Side-chain edits to a minibinder against ribonuclease H

The target is ribonuclease H from Cyanophyceae, with the sequence: MTSPVVIYTDGACKGNPGPGGWAAILRYGDHTQEISGGAAATTNNRMEMMAAIQALQSLTRPCQVRLHTDSQLLVNTMTRNWKRKANLDLWAELDRLAATHQVEWTWVKGHGSDPWNIRADELAVKAAQAIIQR

The starting design is an 81-residue minibinder: DEKGFELSEEELKKMTAEEVVDKIMEGLQENFLGPLKKYFEIAKEAVAEEKNKKKRKELKEKLKELKEVWLSQMKSQGYNY

Co-folded model of the target and the binder:
């Protein structure tokens, strides 16, 4: 039995479309890794999805993953197999990654007190701000 | 308009309950949140008028799930502006 990789994700975007950022924090044992990035013309939902994609893509082998997000759309789509109607490019990559890893999708309340979700939000906002300032 | 995703109340009322529910899903995924309030109101009425009891129950449950997502996204993204 192996310990899961625990992932916290968040996305931020100013406008629809507009500059955005995504972030993920990956924890495994005593190790913590933070990743983030931005995009100039995106949406909040795309950034939420990109955070999960980038985190799962960073894993070099099949893993057991517990992924935390405040996106109910993301959790419900992946756990209840909701119809994919927009952002089909990103849903296809998420479906591929979910077939590779064993992912438990966990919803967390936004604006709560979870320190790792707060940190992921801060990193996503910072990434979006960096795009705006370019 | 926002690339033609915003439909008039008259246009929405010509759609079936399933079609309005599908538009709500599309709107949620496109992050097109503000106009969806009207879509939910019209969908609720259309679902209530569906004569097939099994289909009506399925659509009602789906609409409830979509509304929970919509409210969550509205709250979350309102704080992100």
């Amino acid at each position: 039995m192996t310990s899961p990789v625990v992932i916290y994700t968040d996305g931020a975007c100013k406008g629809n479309p507009g500059p955005g950022g995504w972030a993920a924090i990956l924890r495994y044992g005593d190790h913590t890794q933070e990743i983030s990035g931005g995009a100039a013309a995106t949406t909040n939902n795309r950034m939420e999805m990109m955070a999960a994609i980038q985190a799962l893509q960073s894993l070099t082998r099949p893993c057991q993953v517990r992924l935390h997000t405040d996106s109910q759309l993301l959790v419900n789509t992946m756990t209840r197999n909701w119809k994919r109607k927009a952002n089909l490019d990103l849903w296809a990559e998420l479906d591929r990654l979910a077939a590779t890893h064993q992912v438990e999708w966990t919803w967390v309340k936004g604006h709560g007190s979870d320190p790792w979700n707060i940190r992921a939000d801060e990193l996503a906002v910072k990434a979006a701000q960096a795009i705006i300032q370019r | 308009d926002e690339k033609g995703f915003e439909l008039s109340e008259e246009e929405l009322k010509k759609m079936t309950a399933e079609e309005v529910v599908d538009k709500i899903m599309e709107g949620l995924q496109e992050n097109f949140l503000g106009p969806l309030k009207k879509y939910f109101e019209i969908a609720k009425e259309a679902v209530a008028e569906e004569k097939n009891k099994k289909k009506r129950k399925e659509l009602k449950e789906k609409l409830k799930e979509l509304k929970e997502v919509w409210l969550s996204q509205m709250k979350s993204q309102g704080y992100n502006y």

All structures and binding effects described here are computed predictions, and none has been measured.

The first variant carries N31D. Binder N31 lies in a loop after helix 2, where it rests against target N45, hydrogen bonds to that residue's side chain and backbone, and reaches target N16 through its own backbone. The variant is predicted to bind better and becomes the best design so far. D31 keeps these contacts and adds a hydrogen bond to target T43. A carboxylate is a strong acceptor, and it probably suits the donors gathered here at the start of a target helix.

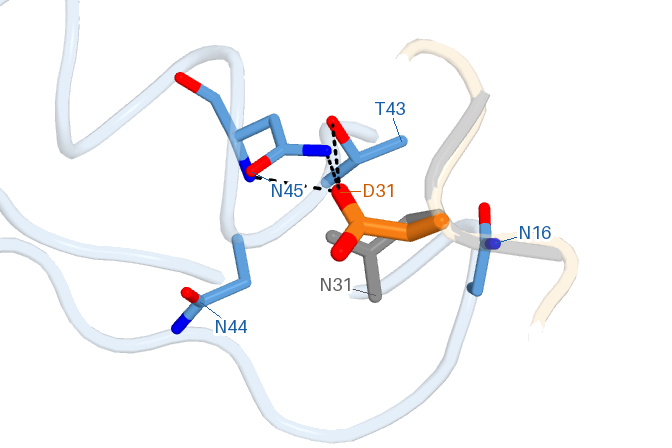
N31D beside target N16, T43, N44 and N45, with the old side chain in gray, the new one in orange and target residues in blue. Only one of the repeated predictions is pictured each time, with dashes for its possible hydrogen bonds; the description keeps to bonds found in a majority of the models.

D22L/D31Y/E65W changes that aspartate along with binder D22, which forms a salt bridge with target K83 from helix 2, and binder E65, which pairs with target R80 and lies against W82 from helix 4. Predicted binding is far weaker, and the edits are dropped. No reliable complex emerges. Replacing these acids with bulky, uncharged residues plausibly removes polar partners across the interface, although the blame cannot be divided.

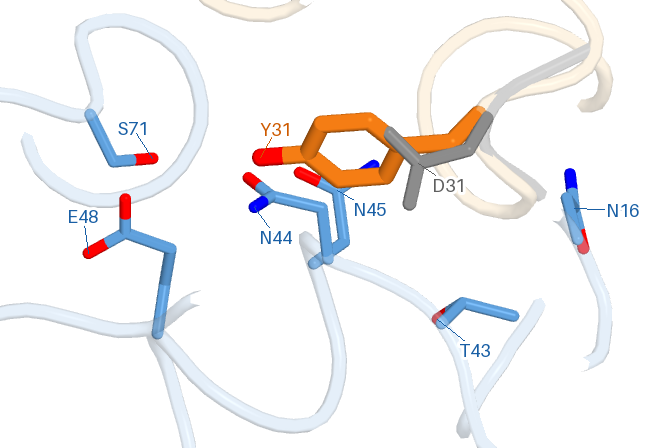
D31Y laid onto the earlier pose, near target N16, T43, N44, N45, E48 and S71.

In D31E/K62G/S72A, the edit at D31, the partner of target T43 and N45, comes with two in helix 4, where binder K62 grazes target W82 and binder S72 rests on target Q72. Computed binding goes down sharply, so the N31D design stands. The variant's placement is too uncertain to give contacts. Glutamate may be too long for the site, and glycine may loosen the helix, but neither is tested alone.

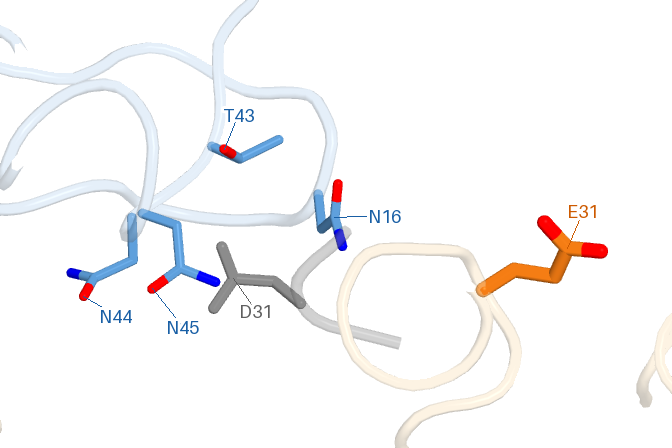
D31E laid onto the earlier pose, with target N16, T43, N44 and N45.

E26P/L28D/D31E alters the same loop residue and two positions in helix 2. Binder E26 lies along target K85, and the backbone of binder L28 hydrogen bonds to target N45. This variant is predicted to bind much more weakly and is set aside. It has no dependable pose. Proline lacks the amide hydrogen that a helix needs, and aspartate is a poor substitute for leucine in packing, so damage to helix 2 is one possible cause.

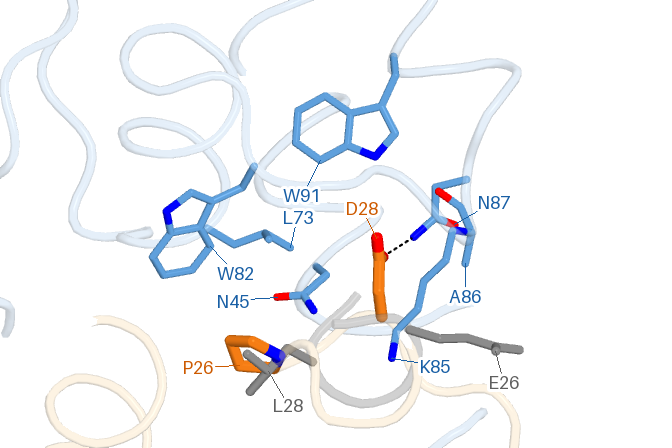
L28D and E26P, with target N45, L73, W82, K85, A86, N87 and W91.

K62H is then made alone, replacing the binder lysine that only brushes target W82. Computed binding falls steeply, and the best design so far still carries only N31D. The prediction does not settle on a complex, and the slight contact made by lysine does not explain so large a loss.

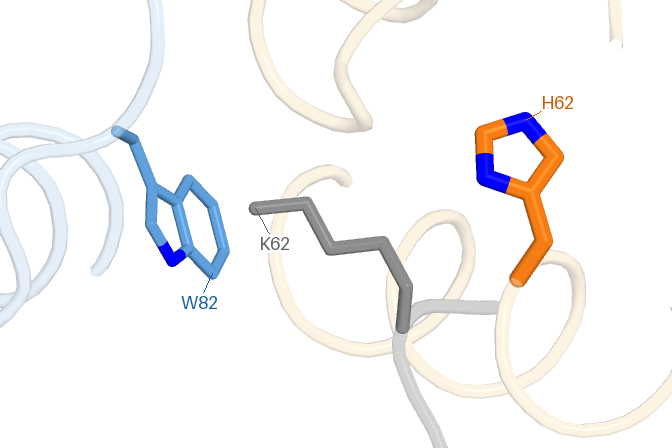
K62H laid onto the earlier pose, beside target W82.

S72V exchanges the small polar binder residue that sits against target Q72 for a branched hydrophobic one. Predicted binding is essentially unchanged, and serine is retained. V72 gives up the contact with Q72 and makes only a glancing one with target W107, which suggests that it finds little surface to bury.

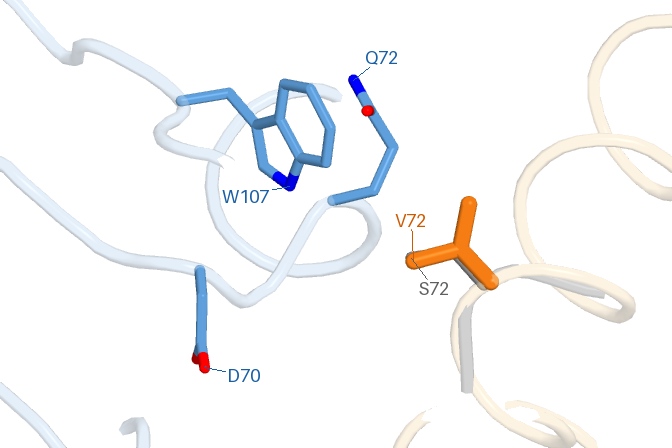
S72V with target D70, Q72 and W107.

M25S shortens a methionine in binder helix 2 that lies against target W82 and K85. The variant is predicted to bind worse and is not kept. S25 still touches K85 but no longer reaches W82, and the salt bridge from binder D22 to target K83 disappears, while binder D31 gains some packing on target T43. Serine is probably too small to fill the space that methionine occupies.

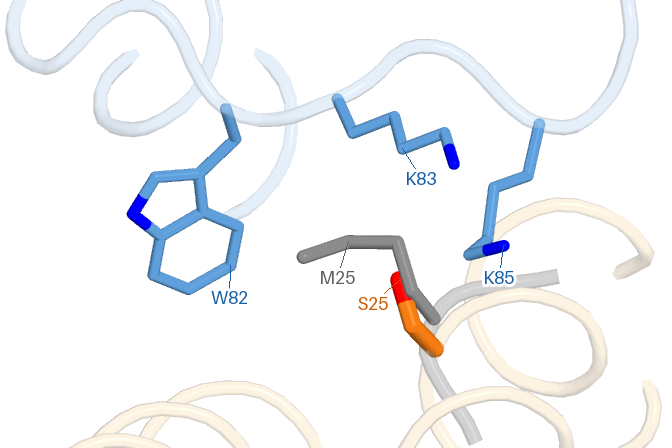
M25S with target W82, K83 and K85.

E30N/F32Y/K62H combines edits on both sides of the interface. Binder E30 touches target A86 and hydrogen bonds through its backbone to target N16, binder F32 skims N16, and binder K62 skims target W82. Predicted binding is stronger, and all three edits join N31D in the best design so far. H62 now packs against W82, N30 keeps the backbone bond but leaves A86, and Y32 remains marginal. Binder E26 also loses its packing on target K85. Contact between the histidine and tryptophan rings could help, yet K62H alone is strongly unfavorable in the predictions, so the gain belongs to the combination and the contacts do not explain the difference.

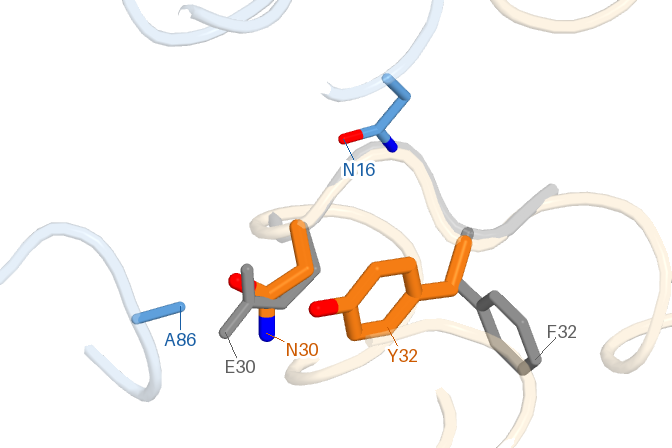
E30N and F32Y with target N16 and A86.

M25R puts a long, positively charged side chain in place of the binder methionine that touches target W82 and K85. Computed binding stays about level, and methionine remains. R25 lies along target K83 and K85, bringing like charges together at K83, while the W82 contact and the salt bridge from binder D22 are lost. Serine loses those same contacts, so arginine may compensate through the packing that its length allows.

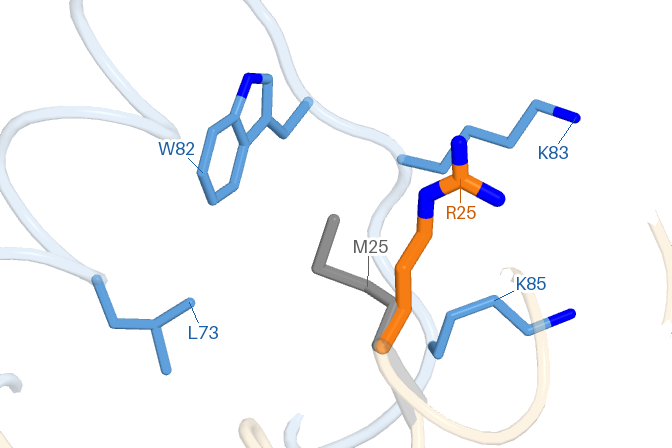
M25R with target L73, W82, K83 and K85.

In E26D/Y32R/L66P, binder E26 starts with faint contacts to target K85 and A86, Y32 with a faint one to target N16, and L66, in helix 4, with firm packing on target W82. The variant is predicted to bind far worse and is discarded. Binder D26 and D22 gain salt bridges to K85, and binder Q73 a hydrogen bond to target N45, but R32 makes no lasting contact. P66 hardly reaches W82, binder H62 loses its packing there, and binder Q29 loses its hydrogen bond to target W91. Proline may distort helix 4 enough to outweigh the new polar contacts.

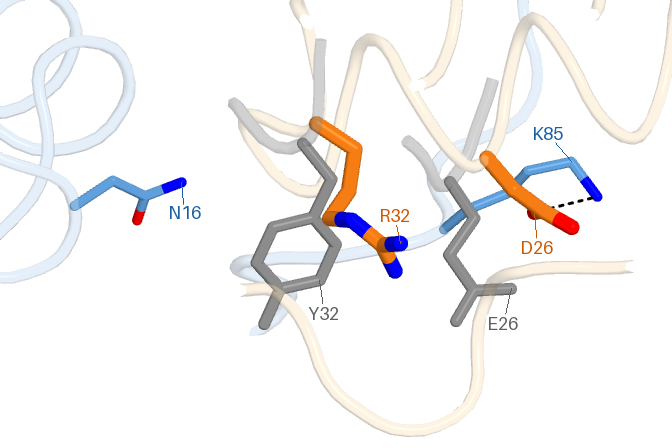
E26D and Y32R with target N16 and K85.

D31K reverses the charge of the binder residue that hydrogen bonds to target T43 and N45. Predicted binding is much weaker, so aspartate stays. K31 keeps the backbone bond to target N16 and finds target N44, but it loses T43 and N45, and binder M25 shifts from target K85 to K83. Because this edit stands alone, it gives the clearest sign that the site favors a short acceptor such as aspartate or asparagine over a long, positive donor.

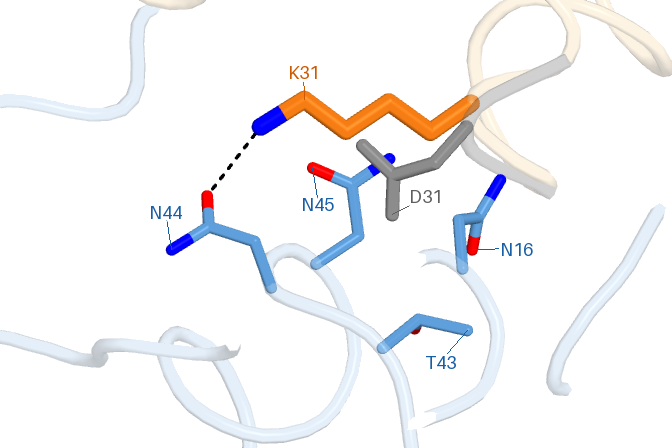
D31K with target N16, T43, N44 and N45.

Q29F/E65R/S72A includes the most extensively connected binder residue. Q29, in helix 2, nestles among target L73, R84, K85, A86 and W91, hydrogen bonding to W91 and to the backbone of K83, K85 and A86, while its own backbone bonds to N87. Binder E65 contacts target R80 and W82, and binder S72 touches target Q72. Computed binding drops a long way, and the variant is not adopted. The binder shifts, none of the new residues holds a steady contact, and binder D22 and M25 lose K83 and K85, respectively. Phenylalanine cannot supply glutamine's side-chain hydrogen bonds and R65 may be repelled by R80, so either could contribute.

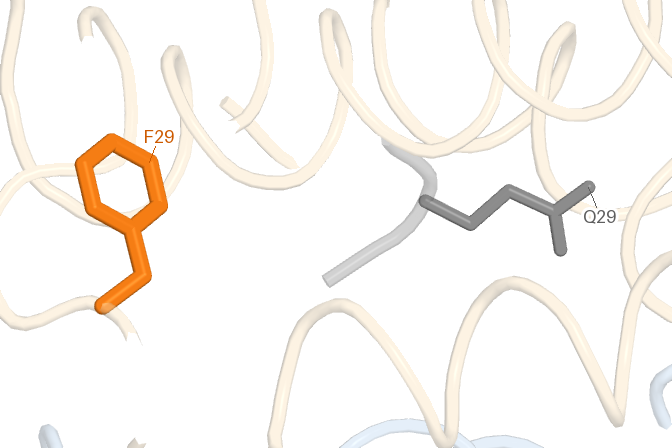
Q29F, with the earlier binder laid onto the variant's pose and no target residues drawn.

D31L/E65K/L66I changes binder D31, at target T43 and N45, together with E65 and L66, which both lie on target W82, with E65 also pairing with R80. The variant is predicted to bind far more weakly, leaving the best design so far as it is. No trustworthy pose is found. Leucine's side chain cannot accept hydrogen bonds and lysine would face a like charge, which may outweigh the more conservative change to isoleucine.

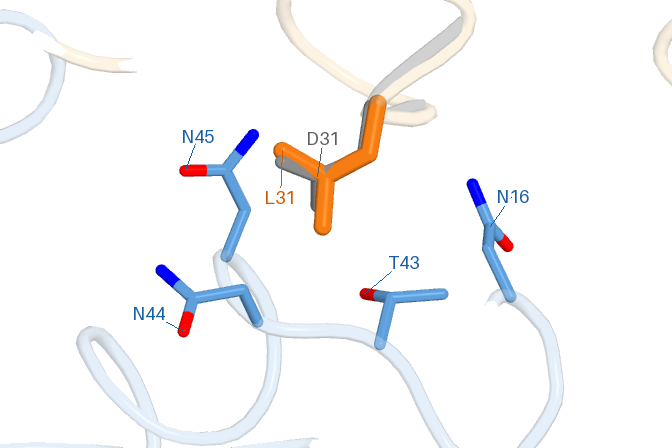
D31L laid onto the earlier pose, with target N16, T43, N44 and N45.

E26R/Q29I/D31K replaces binder E26, at the fringe of target K85 and A86, Q29, which bonds to the loop containing them, and D31, which bonds to target T43 and N45. Predicted binding weakens greatly, and these edits are left behind. The complex cannot be placed with confidence. D31K is already costly by itself, so the result says little about the other edits, although isoleucine has no amide to offer the target loop.

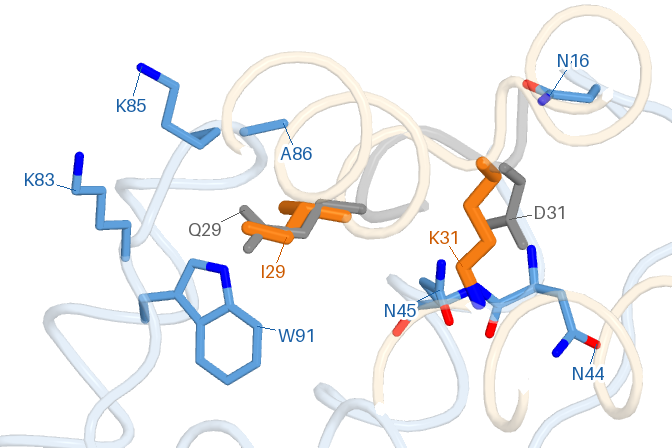
Q29I and D31K laid onto the earlier pose, with target N16, N44, N45, K83, K85, A86 and W91.

E26V/D31N/Q77L restores the original asparagine at the site of target T43 and N45. It also replaces binder E26, lightly touching target K85 and A86, and binder Q77, which rests on target N44 from helix 4. Computed binding hardly moves, and the edits are not carried forward. V26 packs on K85, L77 keeps the N44 contact, and N31 trades the bond to T43 for one to the N44 backbone. Binder D22 gains a salt bridge to K85, and binder M25 reaches target K83. These gains may offset the loss of aspartate's earlier advantage.

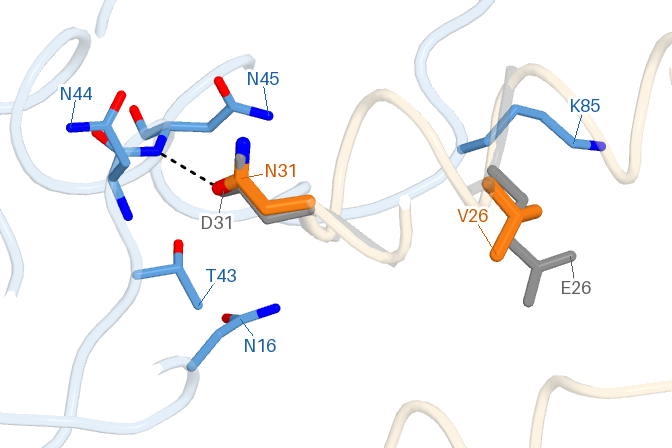
D31N and E26V with target N16, T43, N44, N45 and K85.

D22N/N30D/D31E redistributes negative charge on the binder. D22 pairs with target K83 and lies against K85, N30 bonds through its backbone to target N16, and D31 holds target T43 and N45. The variant is predicted to bind much worse and is passed over. N22 loses the salt bridge and D30 the backbone bond, while binder E26 regains packing on K85. E31 keeps the contacts of aspartate and adds target N44, so the losses at positions 22 and 30 are plausible causes. Still, every variant containing E31 fares poorly, and a cost from its extra length cannot be excluded.

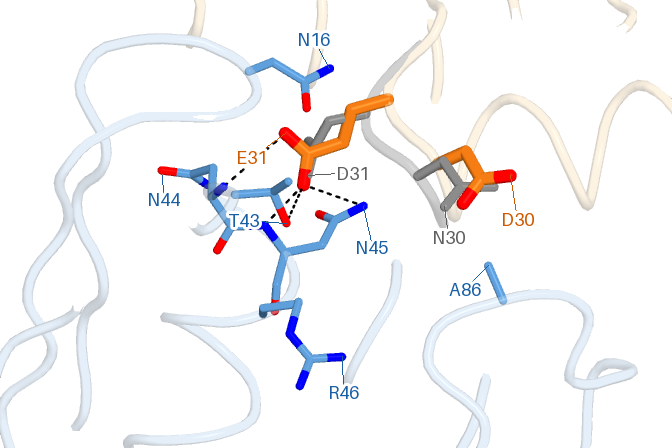
D31E and N30D with target N16, T43, N44, N45, R46 and A86.

E26L places a hydrophobic side chain where binder glutamate just reaches target K85 and A86. Predicted binding is about the same, and glutamate is kept. L26 lies against K85, much as valine does, but this contact at the edge of the interface seems to add little.

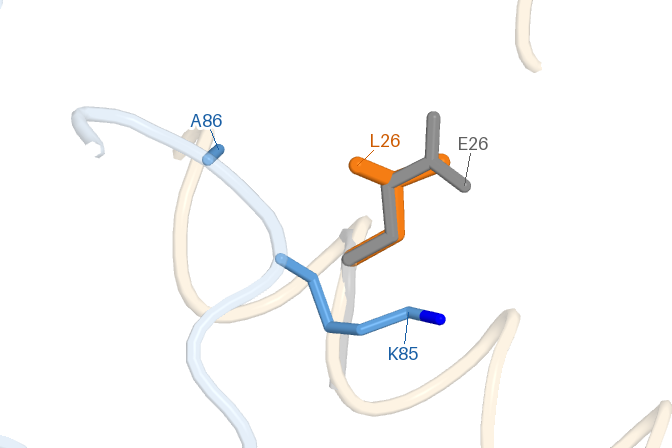
E26L with target K85 and A86.

The best design overall is E30N/N31D/F32Y/K62H, which is predicted, in a confidently modelled complex, to bind more tightly than the starting design. Its sequence is: DEKGFELSEEELKKMTAEEVVDKIMEGLQNDYLGPLKKYFEIAKEAVAEEKNKKKRKELKEHLKELKEVWLSQMKSQGYNY

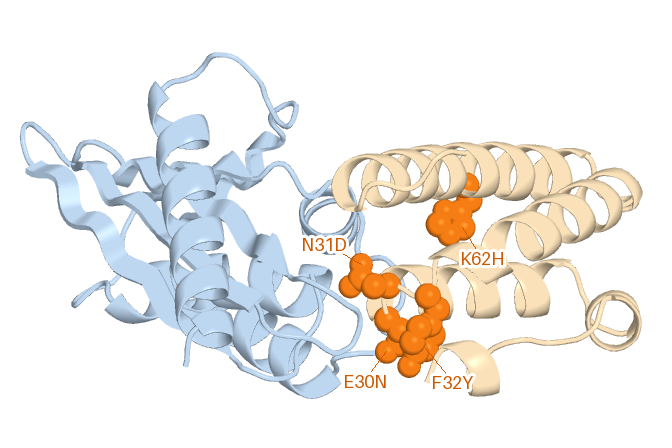
The whole final complex, with the target in pale blue, the binder in pale orange and the side chains that differ from the start as orange spheres.

The predictions favor a binder that joins polar anchors to packing around target W82. Binder position 31 is best served by a short acceptor for target T43 and N45, with aspartate preferred and asparagine workable. Backbone bonds from binder positions 28, 30 and 31 to target N45 and N16 support this site. Binder Q29 appears to be the other anchor, its amide matching the target loop from K83 to A86 and nearby W91, although it is never edited alone. Binder M25, E65, L66 and V69 surround W82, joined by H62, which is favored only in the company of N30 and Y32. Position 25 seems to need a long side chain, and acids at binder positions 22 and 65 complement target K83 and R80.

Binder positions 26, 72 and 77 tolerate the hydrophobic residues valine or leucine, as tried here, without a predicted gain. The predictions argue against lysine at position 31 and serine at position 25. On the weaker evidence of combined edits, they also disfavor hydrophobic residues at positions 29 and 31, glutamate at 31, loss of the acids at 22 and 65, and proline within either interface helix.